# Designing a small binder for a TIGR02453 family protein

The target, a TIGR02453 family protein from Lachnospiraceae, poses a problem of mixed chemistry. Its site combines a strand edge, whose backbone offers hydrogen bonds, with a largely hydrophobic helical surface dotted with polar and charged groups. A 65-residue minibinder has to suit both.

Target sequence: MFKDATTMIRDYIFKNGKEWENIIHEPEFGKYFTVQGTALKNVPAGYEKEHPQGEYLKFKSWYLEYPIRDEELADAGAFVVKAAELFRIMKPFNDYLNKALAGFQMPVR

Starting binder: MESFTIKLPFQDDKKGKYYIVGGAFFSKVKDAKEAMEALLKDPKVPKEDKKVVRLLLEAYEKEFS

Co-folded model of the target and the binder:
Amino acid sequence: MFKDATTMIRDYIFKNGKEWENIIHEPEFGKYFTVQGTALKNVPAGYEKEHPQGEYLKFKSWYLEYPIRDEELADAGAFVVKAAELFRIMKPFNDYLNKALAGFQMPVR
Amino acid sequence: MESFTIKLPFQDDKKGKYYIVGGAFFSKVKDAKEAMEALLKDPKVPKEDKKVVRLLLEAYEKEFS
């Protein structure tokens, strides 16, 4: 019996909300990212208390996007430096989600 | 949108726009490098896309080496 990945992530955010807040409200993180995802209309039952992450508990997916401007690609050296900075900044978010999914197994076939 | 469909630290849309992307499967530097290396070896991937992938792979090496 599997919990689906969405449920595992939502439960982890609920239980580890302080770390979530530290990650997404880091000034460098907020300079480039707002967490994206398709949202439910209502927070699922059991999460509606005064939880600071209530907005993100409505999400069905959680990801980051940085749209690359054409002029950023024109200078290859500068682009590499920028992309490296973005990878450094997003890594705690990626790590957090992968911790939330510890033990998750994709259904086979 | 599906939380497990993002395996690359970038994507392009139908309009040729490129994005750097974060999510669950990018915390393992090895996995992201392997995905980018696979794209560079795939003869079906356009040269324009491979130019972007090479720069992203270089950035990964710079940050995580």

All structures and binding effects here are computed, and none is measured. Mutations are always in the binder, and the residues they are said to contact belong to the target. Each design is built from and compared with the running best, initially the starting binder.

1. What does G23E do, in a loop where the glycine backbone hydrogen-bonds to target N94? Predicted affinity is much lower, and no reliable pose emerges. The loop may lack room for a charged side chain, or may need a backbone shape that glycine adopts most easily.

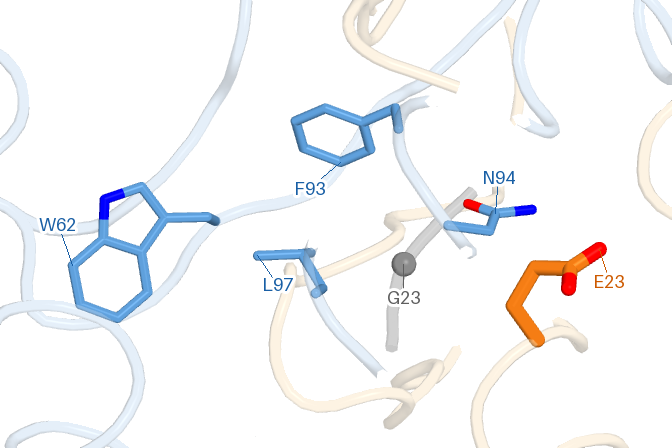
G23E overlaid on the earlier pose near target W62, F93, N94 and L97, with the old side chain gray, the new one orange and target residues blue. Only one of the repeated predictions is pictured each time, with dashes for its possible hydrogen bonds; the text goes by what most predictions agree on, which may be fewer bonds.

2. How does Q11K+G22Y+Y60F fare, given that Q11 grazes target E65, G22 pairs with the L64 backbone and Y60 rests on F87? The set is computed to be unfavorable. K11 finds no steady partner, F60 keeps F87, and Y22 keeps the pairing while adding M90 and N94. Binder G23 loses its bond to N94, so the new ring may disturb the neighboring loop.

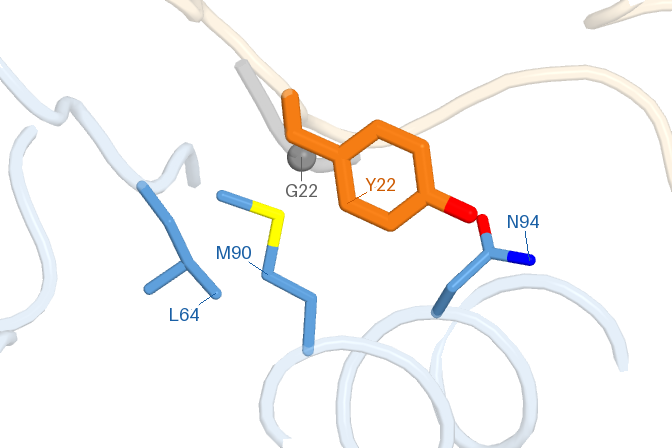
G22Y with target L64, M90 and N94.

3. Binder L55 lies on the second helix, against target A76, F79 and V80. What follows from L55A? Predicted affinity is far lower, with no dependable binding arrangement. Alanine is probably too short to cover this hydrophobic patch.

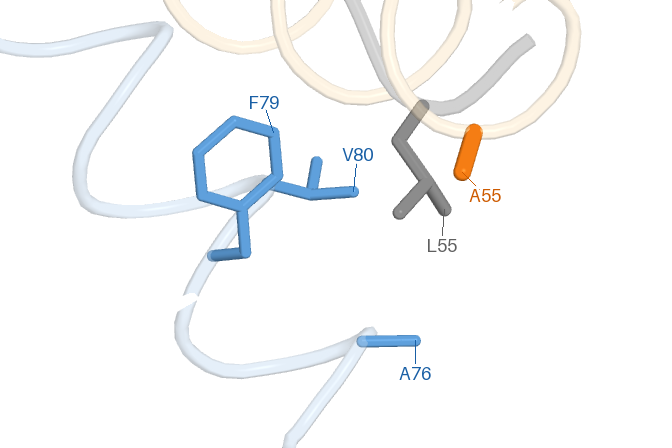
L55A overlaid on the earlier pose beside target A76, F79 and V80.

4. What happens with E63K, near the end of that helix, where glutamate lies against target A84 and R88? The charge reversal is computed to be strongly unfavorable, and the pose becomes uncertain. Repulsion between lysine and R88 is a likely cause.

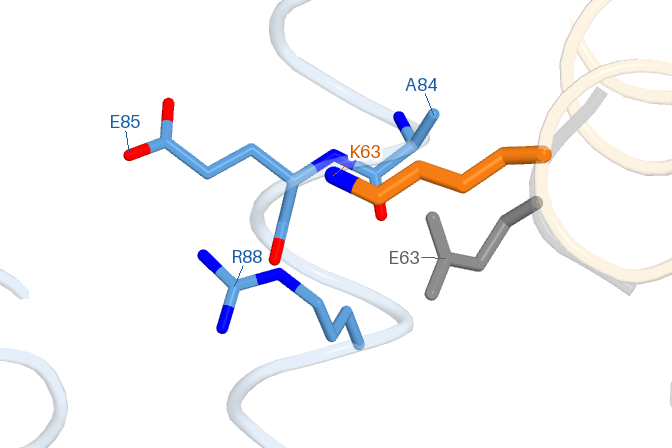
E63K overlaid on the earlier pose near target A84, E85 and R88.

5. Consider G22F+F25Q+L56Q: G22 bonds to the target L64 backbone, F25 has no steady partner, and L56 meets F79 and F87. What is the effect? Predicted affinity is much lower, and the binder cannot be placed reliably. Crowding at 22 or a polar amide between two target rings could be responsible.

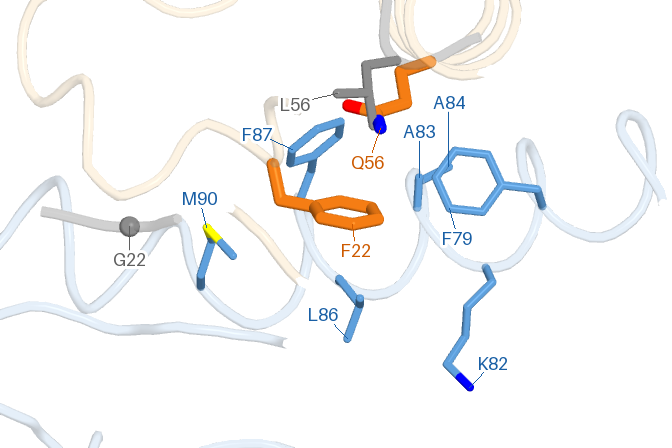
G22F and L56Q overlaid on the earlier pose, with target residues including F79, F87 and M90.

6. Just before the binder's strand, Y18 forms a backbone hydrogen bond with target I68 and leans on I68 and L73. How does Y18V compare? It is computed to be very unfavorable. The pose shifts, and valine keeps side-chain contact with I68 but loses the hydrogen bond and L73. The larger ring may help hold this end of the strand in place.

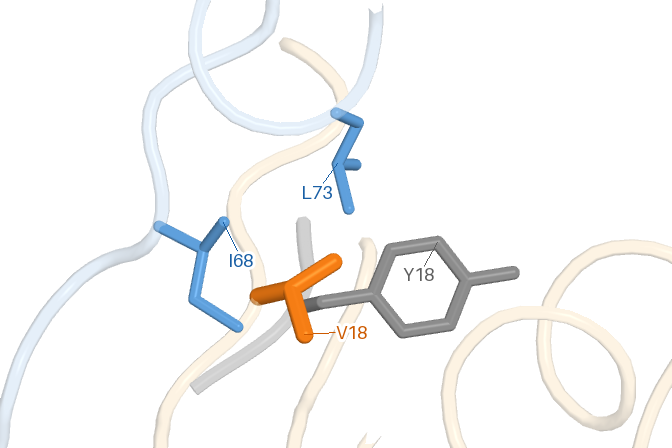
Y18V with target I68 and L73.

7. What about Y19R+I20M+L55F? Y19 touches target E65 and P67, I20 pairs with the Y66 backbone amid I68, A83, F87 and M90, and L55 covers A76, F79 and V80. Predicted affinity is far lower, with no credible pose. Reshaping three packing residues at once may spoil the fit, though none can be singled out.

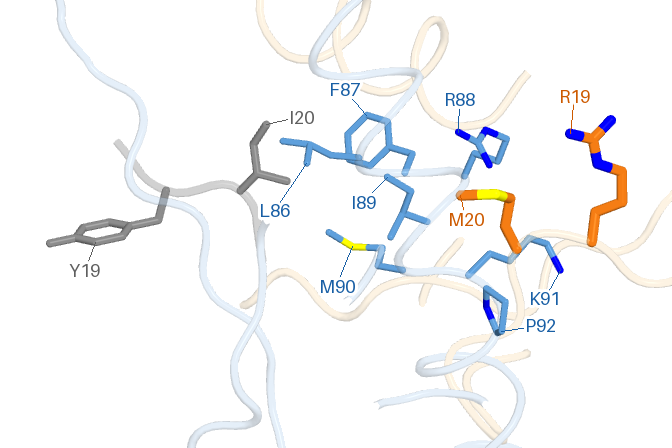
I20M and Y19R overlaid on the earlier pose, with target L86 through P92.

8. What comes of I20F+A24G+A59L, where I20 occupies that same hydrophobic cluster, A24 brushes target L97 and L101, and A59 nestles among V80, A83, A84 and F87? The combination is computed to be highly unfavorable, and its placement is uncertain. Enlarging two closely surrounded side chains plausibly pushes the partners apart.

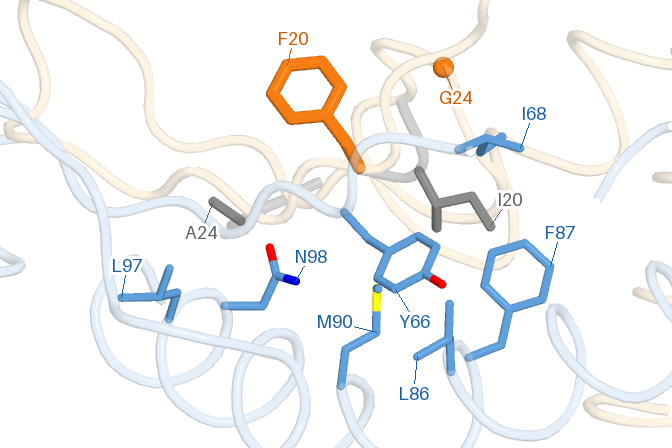
I20F and A24G overlaid on the earlier pose, with target residues including Y66, F87, M90 and L97.

9. How does K7R+F26L+E63A perform, when K7 has no steady partner, F26 touches target N94, and E63 meets A84 and R88? Predicted affinity is higher, and this design becomes the running best. R7 forms a salt bridge with E65, L26 grazes A5 and L101, and A63 retains A84 and R88. Nearby, binder K62 gains V81 and A84, while binder F64 gains R88. The salt bridge and closer seating of the helix may both help, but their shares are unknown.

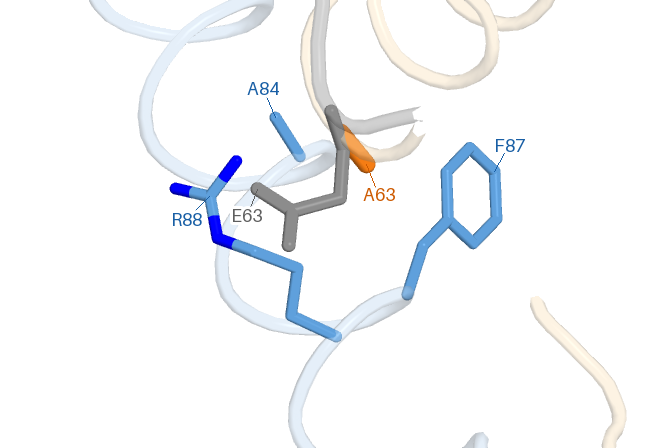
E63A with target A84, F87 and R88.

10. I20 now pairs with target Y66 and touches I68, F87 and M90, K28 has no steady contact, and L55 still covers A76, F79 and V80. What does I20V+K28Q+L55K do? It is computed to be strongly unfavorable, leaving no trustworthy pose. A charge on the hydrophobic patch at 55 is a likely problem, and the shorter valine may add to it.

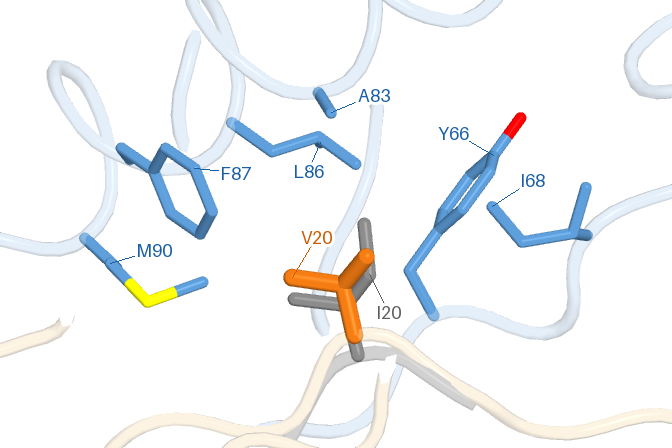
I20V with target Y66, I68, A83, L86, F87 and M90.

11. Loop residue L26 only skims target A5 and L101. What is the effect of L26I? Predicted affinity is essentially unchanged, and the running best keeps leucine. Isoleucine makes no steady contact, suggesting that those glancing touches contribute little.

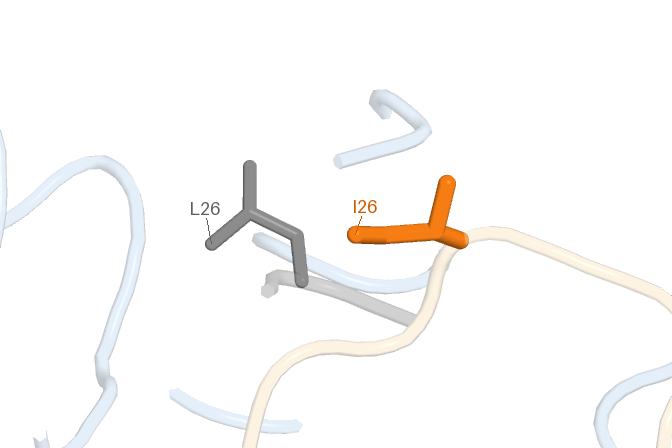
L26I with the old binder overlaid on the new pose and no target residue close enough to draw.

12. What results from L26V+L55D+Y60D, with L26 at the fringe, L55 on target A76, F79 and V80, and Y60 on F87? Predicted affinity is much lower, and no convincing complex forms in the model. Two short carboxylates would give up water without gaining charged partners on this surface, which probably explains the loss.

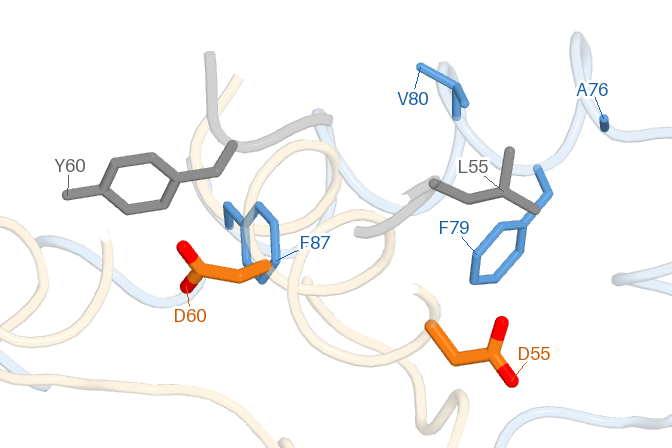
L55D and Y60D overlaid on the earlier pose beside target A76, F79, V80 and F87.

13. Binder K62 lies against target V81 and A84. How does K62E fare? The reversal is computed to be about neutral and is not carried forward. Glutamate keeps A84 and loses V81. With no charged partner among these contacts, the sign of the charge seems to matter little.

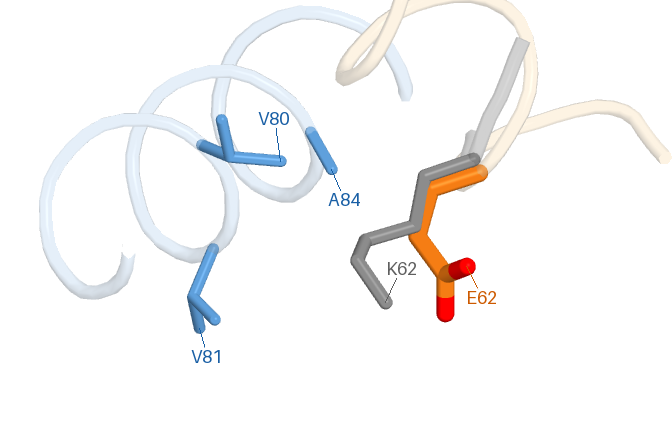
K62E with target V80, V81 and A84.

14. What does L56I do, where leucine meets the rings of target F79 and F87? Predicted affinity stays about level, so leucine remains. Isoleucine touches both rings too, suggesting that either branching pattern supplies suitable hydrophobic bulk.

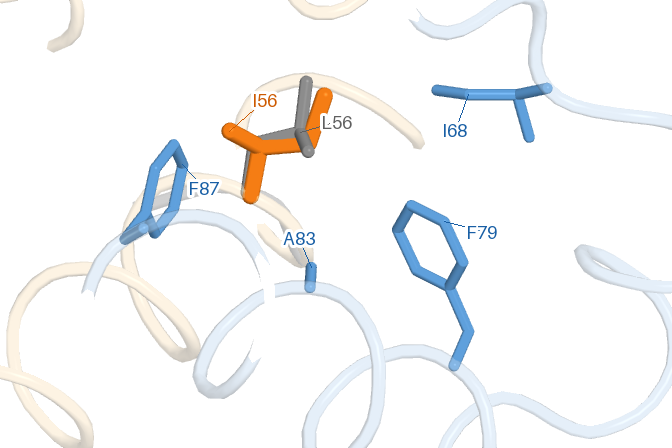
L56I with target I68, F79, A83 and F87.

15. Take G23E+E58Y+A59Y, where G23 bonds to target N94, E58 touches V80, and A59 sits among V80, A83, A84 and F87. What happens? The trio is computed to be very unfavorable, without a reliable pose. G23E had a similar effect alone in the starting binder, so little can be concluded about the tyrosines, although a ring at 59 may be crowded.

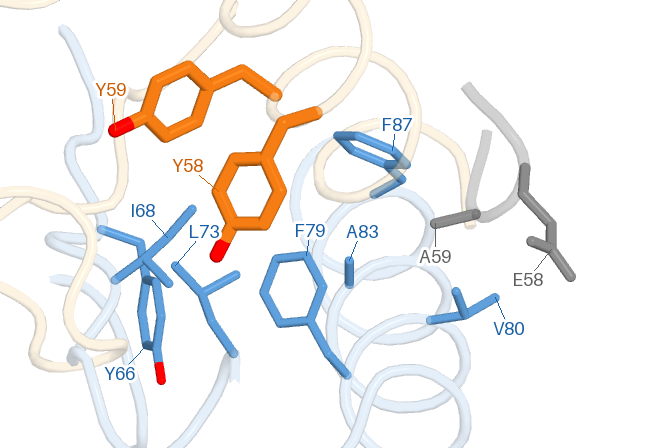
A59Y and E58Y overlaid on the earlier pose, with target residues including F79, V80, A83 and F87.

16. Near the binder's N-terminus, T5 makes no steady target contact. How does T5P compare? Predicted affinity is higher, and the mutation joins the running best. Proline only grazes F87, which binder F4 stops touching. Binder I20 gains packing with Y66 and A83, and binder L26 with L101. Proline's rigid backbone may help the neighboring segments settle, since its own contact explains little.

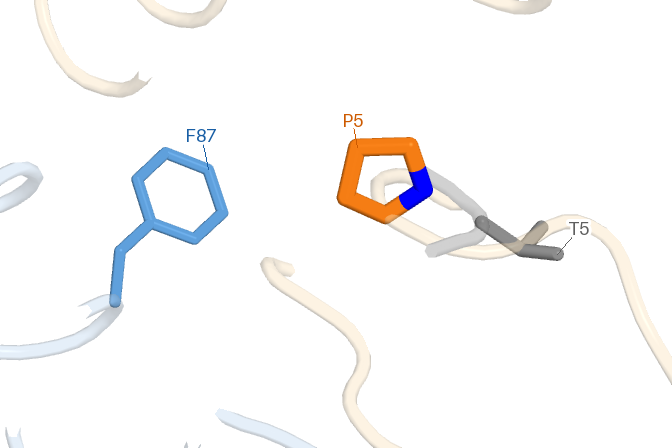
T5P with target F87.

17. What follows from G22A+A24P+L56V, given that G22 pairs with target L64, A24 rests on L97, and L56 meets F79 and F87? The set is computed to be unfavorable. A22 keeps the pairing and packs against L64 and M90, P24 adds M1 and I9, and V56 retains both rings. However, binder I20 loses packing with Y66, L26 with L101, and K62 with V81. The added bulk may slightly displace the binder.

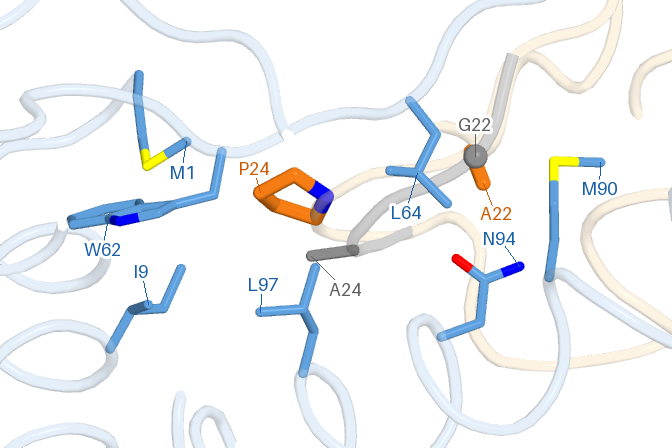
G22A and A24P with target M1, I9, W62, L64, M90, N94 and L97.

18. How does E58M+Y60I+K62Q fare, when E58 touches target V80, Y60 touches F87, and K62 meets V81 and A84 while its backbone bonds to R88? Predicted affinity is lower. M58 and I60 keep their partners, but Q62 retains only A84. The lost hydrogen bond or the missing ring at 60 may matter, though the contacts do not settle which mutation is responsible.

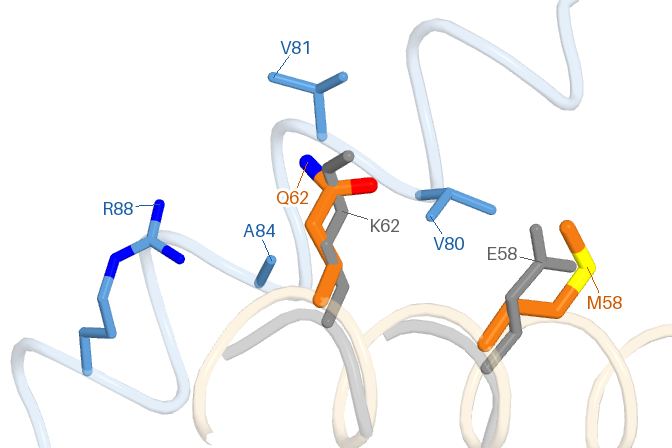
K62Q and E58M with target V80, V81, A84 and R88.

The best overall is design 16, carrying T5P+K7R+F26L+E63A. Its predicted affinity is much higher than that of the starting binder, and its interface is modelled with confidence.

Final binder: MESFPIRLPFQDDKKGKYYIVGGAFLSKVKDAKEAMEALLKDPKVPKEDKKVVRLLLEAYEKAFS

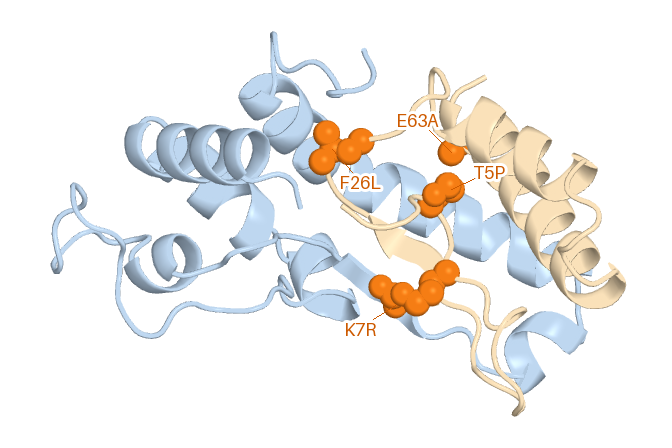
The final complex, with the target pale blue, the binder pale orange and side chains that differ from the start as orange spheres.

The predictions favor a binder that pairs with the target's strand while covering the adjacent helix. Binder Y18, I20 and G22 bond to the backbones of target I68, Y66 and L64, and binder G23 bonds to N94. They favor tyrosine over valine at 18 and glycine over glutamate at 23. Isoleucine at 20 and glycine at 22 also appear preferable, although both were changed only in combinations.

On the binder's helix, the predictions favor leucine at 55, against target A76, F79 and V80, and leucine or isoleucine at 56, against F79 and F87. Combined mutations suggest keeping a small residue at 59 and tyrosine at 60. Position 62 tolerates either charge. Proline at 5 helps, and arginine at 7, facing target E65, is favored as a set with leucine at 26 and alanine at 63.

The changes that the predictions argue against are shrinking or charging 55, adding bulk at 22, 23 or 59, and placing lysine at 63 beside target R88.